Engineer: An arginine projects from a helix at this site, with several more around it. The target is 2-amino-4-hydroxy-6-hydroxymethyldihydropteridine pyrophosphokinase from Bacteroidota, with this sequence: MGETVYLGMGSNLGDRLGNIRRAVGLCQSSIGPLMDSSAIYETTPWGFDCDRNFYNSVIRIRSTLEPEEILYRIKDIENLFGRRKTRSGYEPRVIDIDILLYGTKVINSPGLTIPHMHLPYRKFVLVPLQTLAPGFVHPLTGKTIRELLESCPDRGIVTPVAII

The starting design is a 90-residue minibinder: MIYAFELDSEDEDSNIYFDLFIVKNEMGINVELYASDEGIEGSPILILSFNGIKDKSLIPEIMKGLEKAFEKYGAKYDKELLKKIYEALE

A model of the two together, with the target as the first chain:
């Protein structure tokens, strides 16, 4: 039982692949079983001022938790990431985890917007999400994920680099 | 509740380090131990896991498995760390 939940993952500092992979494990343990995952993509952030490109991915999980509890657990996971001592100082560990979709629900409350506000307009979300749910109809736009990607004006580059 | 422990390698010249995660929730006790290489991006490898353990009488087996893994892979630990890990599982 439960809802189908799509989570977006992003990391632009430190071991980006390792950050995403550890975060996926924690999401599975903390939020619910992993049902599917996209590739990990190297992406250009909106605005083009980043020293390193982001790695982004999307996972599909099954969860019996309410969206607010999922958000709390996401924040706990993000807070575990920070800095790690190395021989030459420390290495940042950064992970951003976003709730993209929670079933077909629409939620607009302080600190929690579902579907995620970036979903319809950013390729770093749409490209990986389209590989998992191309036919999902976005409840506010009435368009499928595939249609949103086809009409997306985002000129960012999204290139697969790894698997989860 | 999520508990995290970071362990260095016993070999001071090694780039290997370890992350132990313990997650307790309605799905039970979940334990994941990763080994990573500081010099290799994307290196984390899951070297031990216990998932969905609801029977707390199994905590000694989890501890035994962790100690074996720490020794097998050269993770540095002491009694104080083991006590903290046990408390996190309990």
């Amino acid at each position: 039982m439960g809802e189908t939940v799509y989570l977006g993952m992003g990391s632009n500092l430190g071991d980006r692949l390792g950050n995403i992979r550890r975060a996926v494990g924690l999401c599975q343990s903390s939020i619910g079983p992993l049902m599917d995952s996209s590739a990990i993509y190297e992406t250009t952030p909106w605005g083009f001022d980043c020293d390193r490109n982001f790695y982004n991915s999307v996972i599909r999980i099954r969860s019996t938790l309410e969206p607010e509890e999922i958000l709390y657990r996401i924040k706990d996971i993000e807070n575990l990431f920070g800095r790690r001592k190395t021989r030459s100082g420390y290495e940042p560990r950064v992970i951003d985890i976003d709730i993209l979709l929670y079933g077909t629900k629409v939620i607009n409350s302080p600190g929690l917007t579902i579907p995620h506000m970036h979903l319809p307009y950013r390729k770093f979300v749409l490209v990986p999400l389209q590989t998992l749910a191309p036919g999902f109809v976005h409840p506010l736009t009435g368009k499928t994920i595939r249609e949103l990607l086809e009409s997306c004006p985002d000129r960012g580059i999204v290139t697969p680099v790894a698997i989860i | 509740m999520i508990y995290a422990f970071e362990l260095d390698s016993e070999d001071e010249d090694s780039n290997i380090y370890f992350d132990l995660f313990i997650v307790k929730n309605e799905m039970g006790i979940n334990v994941e131990l990763y080994a990573s290489d500081e010099g290799i991006e994307g290196s984390p490898i899951l070297i031990l896991s216990f998932n969905g353990i609801k029977d707390k009488s199994l905590i000694p087996e989890i501890m035994k498995g962790l100690e074996k893994a720490f020794e097998k892979y050269g993770a540095k630990y002491d009694k104080e760390l083991l006590k903290k890990i046990y408390e996190a599982l309990e």

Analyst: Every structure and outcome here is computed rather than measured, since each judgment about binding rests on how a predicted interface scores. The starting design has no reliable placement on the target.

Engineer: What does Ile2Arg do, in the binder's first strand?

Analyst: It scores below the start. A branched hydrocarbon becomes a long, positive side chain, but neither version docks convincingly, so contacts cannot explain the drop.

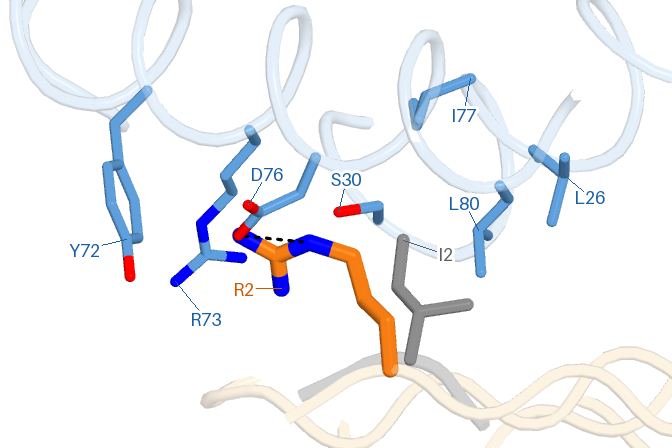
Ile2Arg with target Arg73, Asp76 and Leu80, showing the old side chain in gray, the new one in orange and target residues in blue. The close-ups each come from a single predicted structure, whose polar contacts are dashed; the text goes by what most predictions agree on, which may be fewer bonds.

Engineer: And Asn15Arg in a loop, with Asn25Leu in the second strand?

Analyst: The pair also scores below the start. Two neutral amides give way to a charge and a hydrocarbon, and with the placement still uncertain, neither can be singled out.

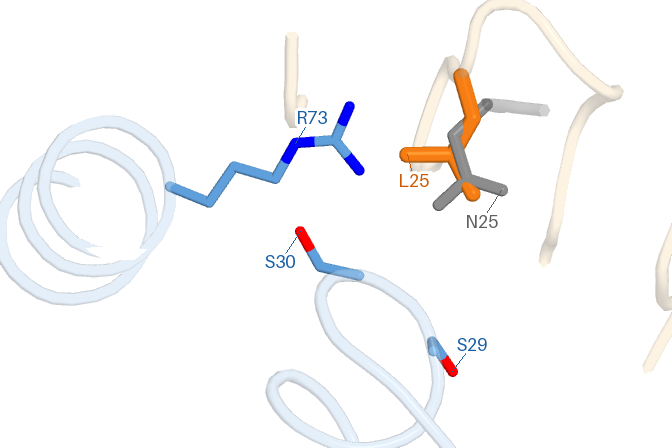
Asn25Leu with target Ser29, Ser30 and Arg73.

Engineer: How about the loop substitution Gly42Asn?

Analyst: Its score is below the starting one. Asparagine allows less backbone freedom than glycine, though there are no dependable contacts to show whether that matters.

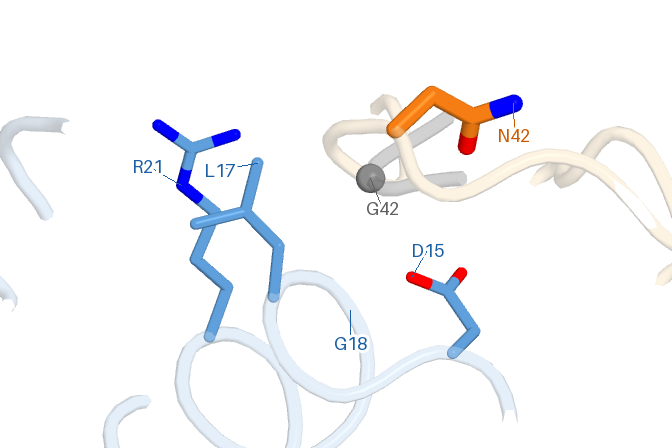
Gly42Asn with target Asp15, Leu17, Gly18 and Arg21.

Engineer: What comes of Glu26Trp, in another loop?

Analyst: That candidate scores below the start too. Trading an acid for a large aromatic ring leaves the binder without a defined position.

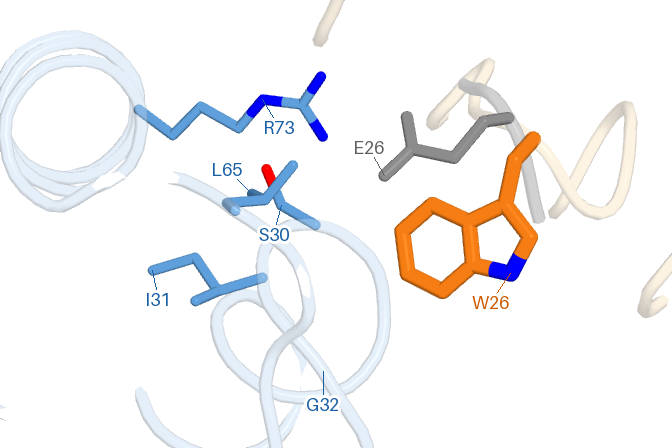
Glu26Trp with target Ser30, Ile31, Leu65 and Arg73.

Engineer: Suppose Glu26Arg comes with Glu41Pro, both in loops.

Analyst: Together they score below the start. They make the binder less negative and restrict one loop, but the interface stays unresolved, and so does the cause.

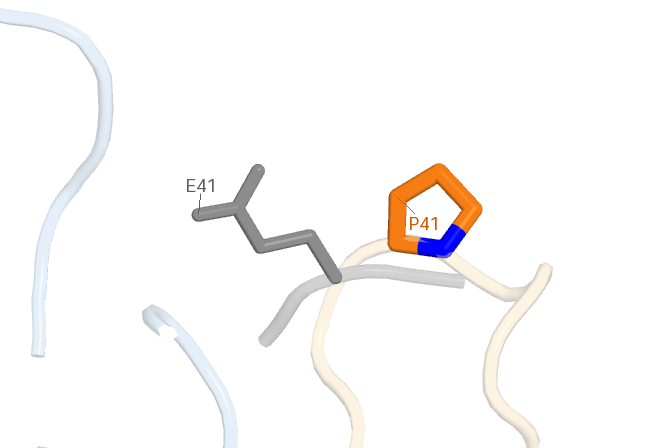
Glu41Pro, with the old binder laid onto the new pose and no target residue close enough to draw.

Engineer: What about Pro44Glu, in the loop after the third strand?

Analyst: It scores about level with the start, which remains the best design so far. The proline has no trustworthy contacts, whereas the glutamate rests against target Arg22. Their charges are complementary, yet the contact brings no clear gain.

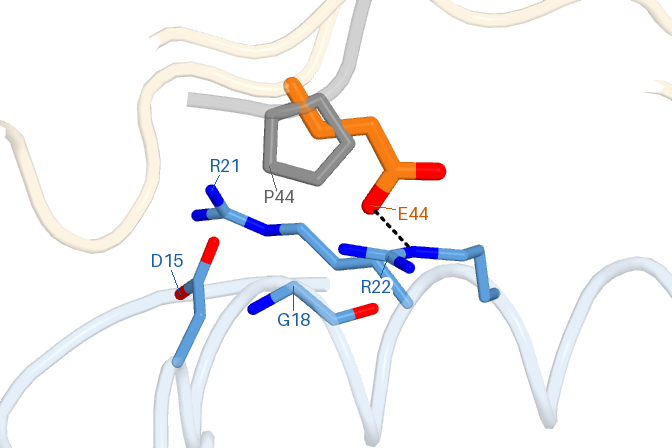
Pro44Glu with target Asp15, Gly18, Arg21 and Arg22.

Engineer: How does Val23Phe fare, in the second strand?

Analyst: It scores below the start. Phenylalanine offers more nonpolar surface, but the docking is too uncertain with either residue to give a reason.

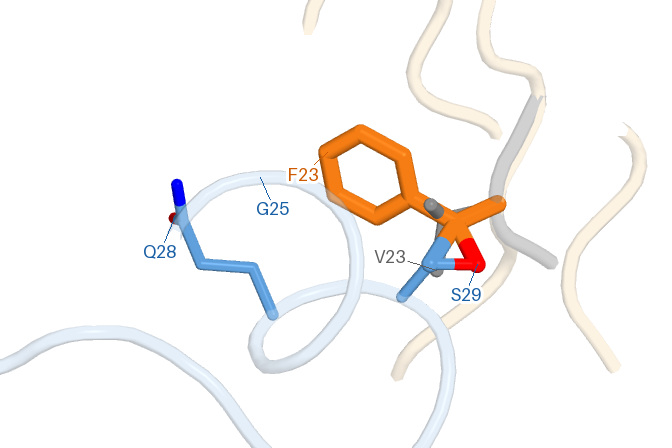
Val23Phe with target Gly25, Gln28 and Ser29, the old binder laid onto the new pose.

Engineer: And Glu6Lys, in the first strand?

Analyst: The charge reversal scores below the start. A lysine might be unwelcome at an arginine-rich site, although no reliable contacts back that inference.

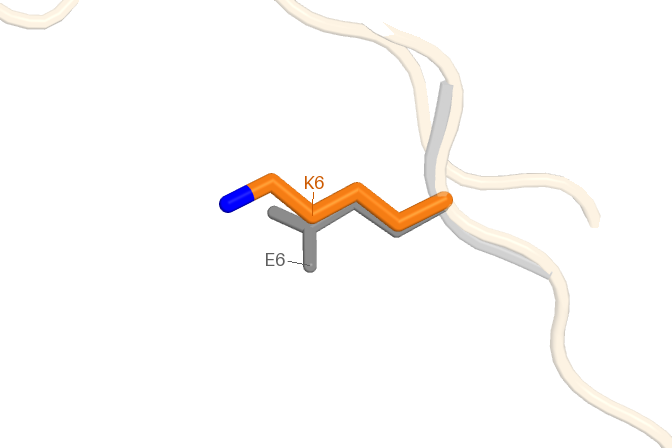
Glu6Lys, with the old binder overlaid on the new pose and no target residue within drawing range.

Engineer: What happens with Glu32Leu, in the third strand?

Analyst: It scores above the start and becomes the best design so far. The binder now has a credible placement, with its Leu32 lying against target Gly25 and Leu26. Glycine has no side chain, so it leaves a shallow patch on the helix beside the target's leucine. A hydrocarbon probably covers that patch more comfortably than a carboxylate, which is costly to remove from water.

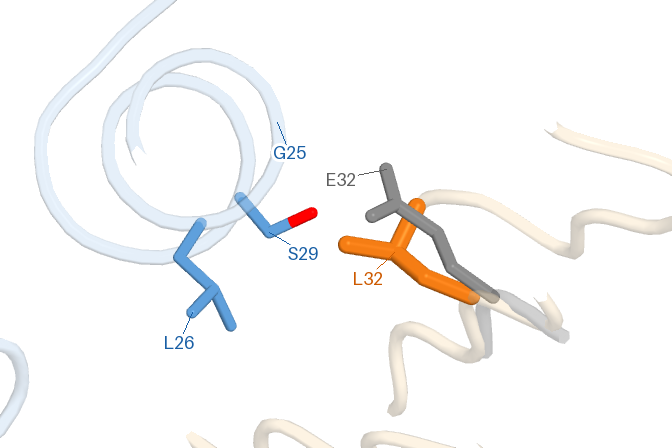
Glu32Leu with target Gly25, Leu26 and Ser29.

Engineer: Building on that, what does Leu32Phe do?

Analyst: It scores far below the best design so far. The leucine's fit against target Gly25 and Leu26 gives way to an uncertain placement. Both side chains are hydrophobic, so size and shape seem to count, and the rigid ring may be too bulky.

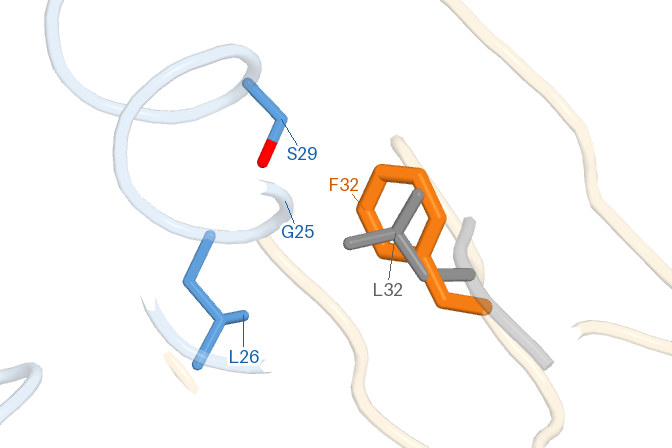
Leu32Phe with target Gly25, Leu26 and Ser29.

Engineer: And Phe21Gln, in the second strand?

Analyst: This one also falls far below the best design so far. Binder Phe21 nestles against target Leu26 and Leu80, while the glutamine version has no dependable docking. A polar amide is probably a poor replacement for a ring that covers leucines from two helices.

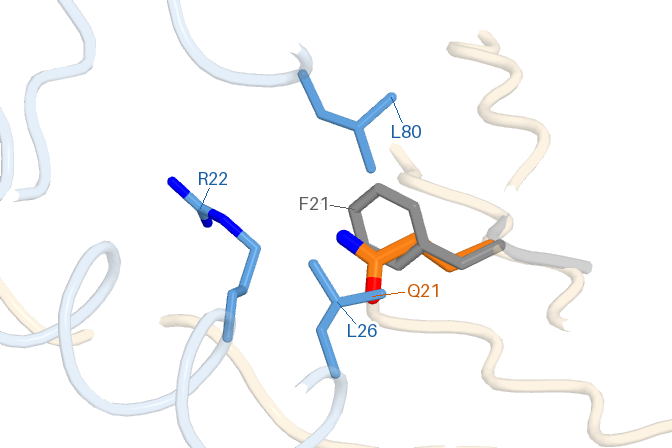
Phe21Gln with target Arg22, Leu26 and Leu80.

Engineer: What if Phe21Leu and Leu32Ile come together?

Analyst: The candidate scores far below the best design so far. The old side chains meet on target Leu26, and with the new ones the interface is no longer well defined. Leucine is smaller than phenylalanine, and isoleucine branches closer to the backbone than leucine. Either could spoil the fit, so staying nonpolar is apparently not enough.

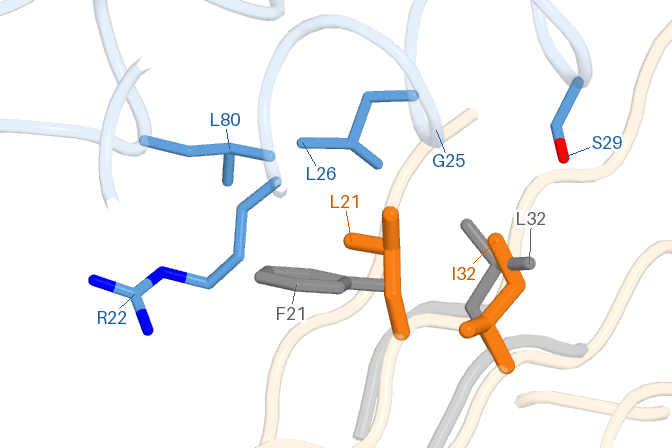
Phe21Leu and Leu32Ile laid onto the earlier design's pose, with target Arg22, Gly25, Leu26 and Leu80.

Engineer: Where does the loop substitution Ile40Pro land?

Analyst: Below the best design so far. Binder Ile40 only grazes target Asp15, yet with proline the placement becomes doubtful. So slight a contact hardly explains that; proline may instead distort the loop.

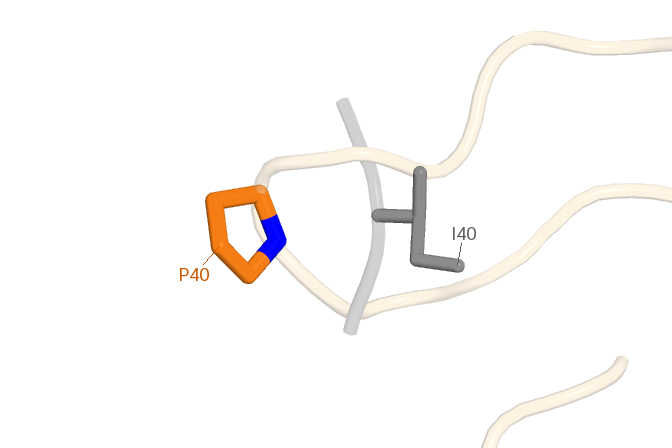
Ile40Pro, with no target residue near enough to show.

Engineer: And Pro44Lys, further along that loop?

Analyst: It scores far below the best design so far. Binder Pro44 sits against target Gly18 and Arg22, and the lysine candidate finds no convincing position. Repulsion from the arginine is plausible, since glutamate is tolerated here, albeit in the starting design.

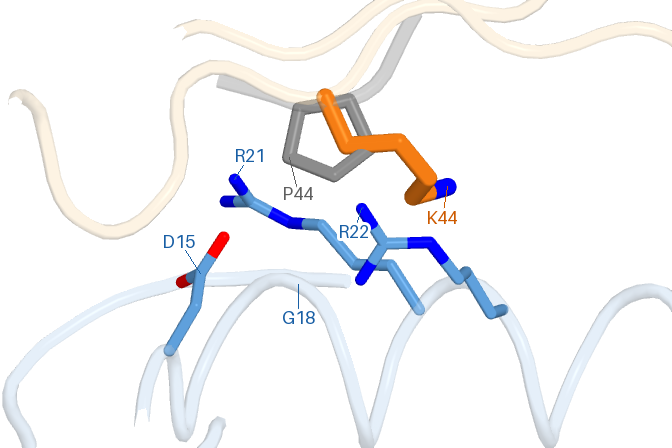
Pro44Lys with target Asp15, Gly18, Arg21 and Arg22.

Engineer: What does Asn30His do, in the third strand?

Analyst: It scores above the best design so far and is carried forward with Leu32. Both asparagine and histidine lie against target Ser29, so no new partner accounts for the gain. The ring may cover the serine more fully while remaining polar.

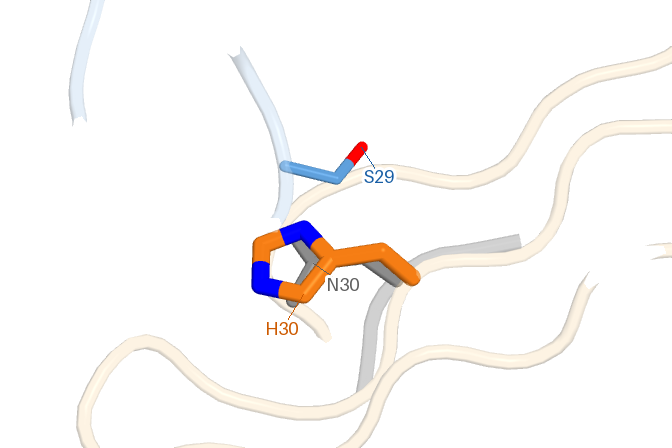
Asn30His with target Ser29.

Engineer: How about Met27Arg, in the loop before that strand?

Analyst: The score rises above that of the best design so far, and Arg27 joins His30 and Leu32. Methionine makes no consistent contact, whereas arginine hydrogen-bonds to the backbone of target Gln28 and Ser29. Carbonyl oxygens near the end of a helix often lack partners, which may be why a long hydrogen-bond donor suits this spot.

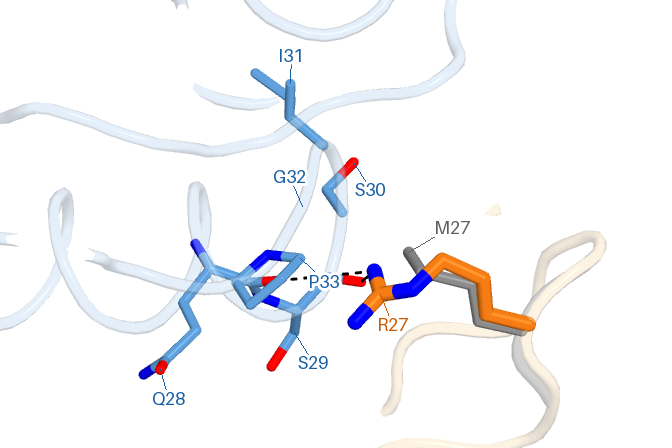
Met27Arg with target Gln28, Ser29, Ser30 and Gly32.

Engineer: What about Tyr17Phe in the second strand, with Glu41Val in a loop?

Analyst: That pair scores far below the best design so far. Binder Phe17 still leans on target Arg84, but lacks the hydroxyl with which tyrosine hydrogen-bonds to target Arg22. Binder Glu41 forms a salt bridge with target Arg16 and touches target Leu17 and Asp15, despite the aspartate's like charge. Valine merely brushes target Arg21.

Other contacts shift too. Binder Ser36 and Gly42 lose their hydrogen bonds to target Arg22 and Asp15 respectively, and binder Glu38 leaves target Thr86. In exchange, binder Asp19 meets target Arg22, binder Arg27 meets target Gly32, and binder Tyr34 hydrogen-bonds to the backbone of target Arg21. The lost polar contacts probably outweigh these, but the effects of the two substitutions cannot be separated.

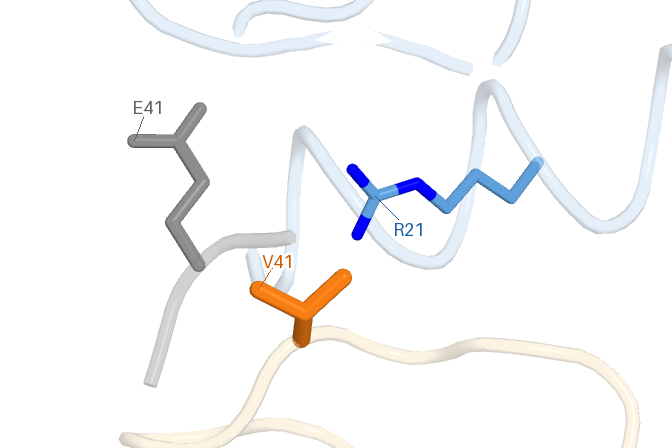
Glu41Val with target Arg21, the old binder laid onto the new pose.

Engineer: And Ser36Ala in the third strand, with Pro44Ala in the following loop?

Analyst: They score above the best design so far, and both are kept. Binder Ser36 hydrogen-bonds to target Arg22, which Ala36 only skims. Likewise, binder Pro44 rests on target Gly18 and Arg22, which Ala44 hardly reaches. Lighter contacts do not explain a gain. Small side chains might give the arginine room to settle among other partners, but neither substitution can take the credit alone.

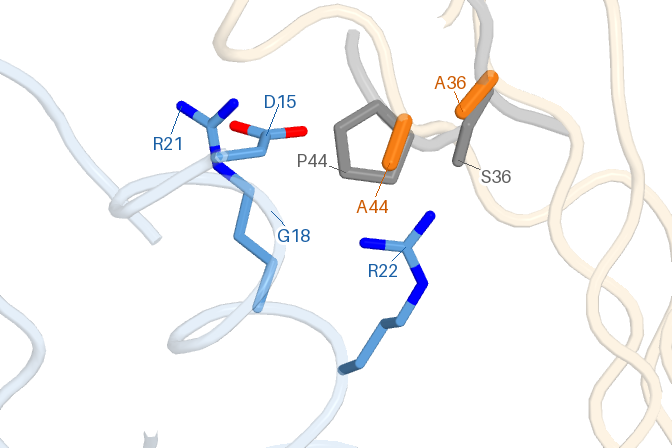
Ser36Ala and Pro44Ala with target Asp15, Gly18, Arg21 and Arg22.

Engineer: Which design is best overall?

Analyst: The one carrying Met27Arg, Asn30His, Glu32Leu, Ser36Ala and Pro44Ala. It scores far above the start, and its interface is predicted with confidence. Its sequence is: MIYAFELDSEDEDSNIYFDLFIVKNERGIHVLLYAADEGIEGSAILILSFNGIKDKSLIPEIMKGLEKAFEKYGAKYDKELLKKIYEALE

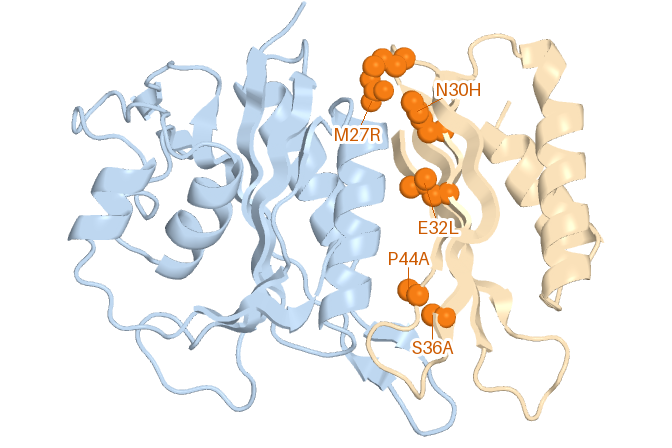
The whole final complex, with the target in pale blue, the binder in pale orange and side chains that differ from the start as orange spheres.

Engineer: So what does this target want from a binder?

Analyst: The predictions favor a closely fitted nonpolar center, with binder Phe21 over target Leu26 and Leu80, and binder Leu32 over target Gly25 and Leu26. Beside them, binder Ile2 meets target Leu80, and binder Val23 and His30 cover target Ser29. At that edge, they favor a donor like binder Arg27 that reaches the target's backbone.

Around the center, the favored design meets the target's arginines with acids and hydrogen bonds. Target Arg22 pairs with binder Tyr17 and Asp19. Binder Glu6 forms salt bridges with target Arg84 and Arg93, binder Glu26 with target Arg73, and binder Glu41 with target Arg16 and Arg52, while the binder loop from Glu12 to Asn15 hydrogen-bonds to target Arg87. The worth of each polar contact alone is uncertain. Alanines at binder positions 36 and 44 are favored as a pair.

In the binder, the predictions argue against an acid or a bulky ring at 32, a polar amide at 21, proline at 40 and lysine at 44. They also disfavor reshaping both central hydrophobic residues at once, or stripping the polar groups from Tyr17 and Glu41 together.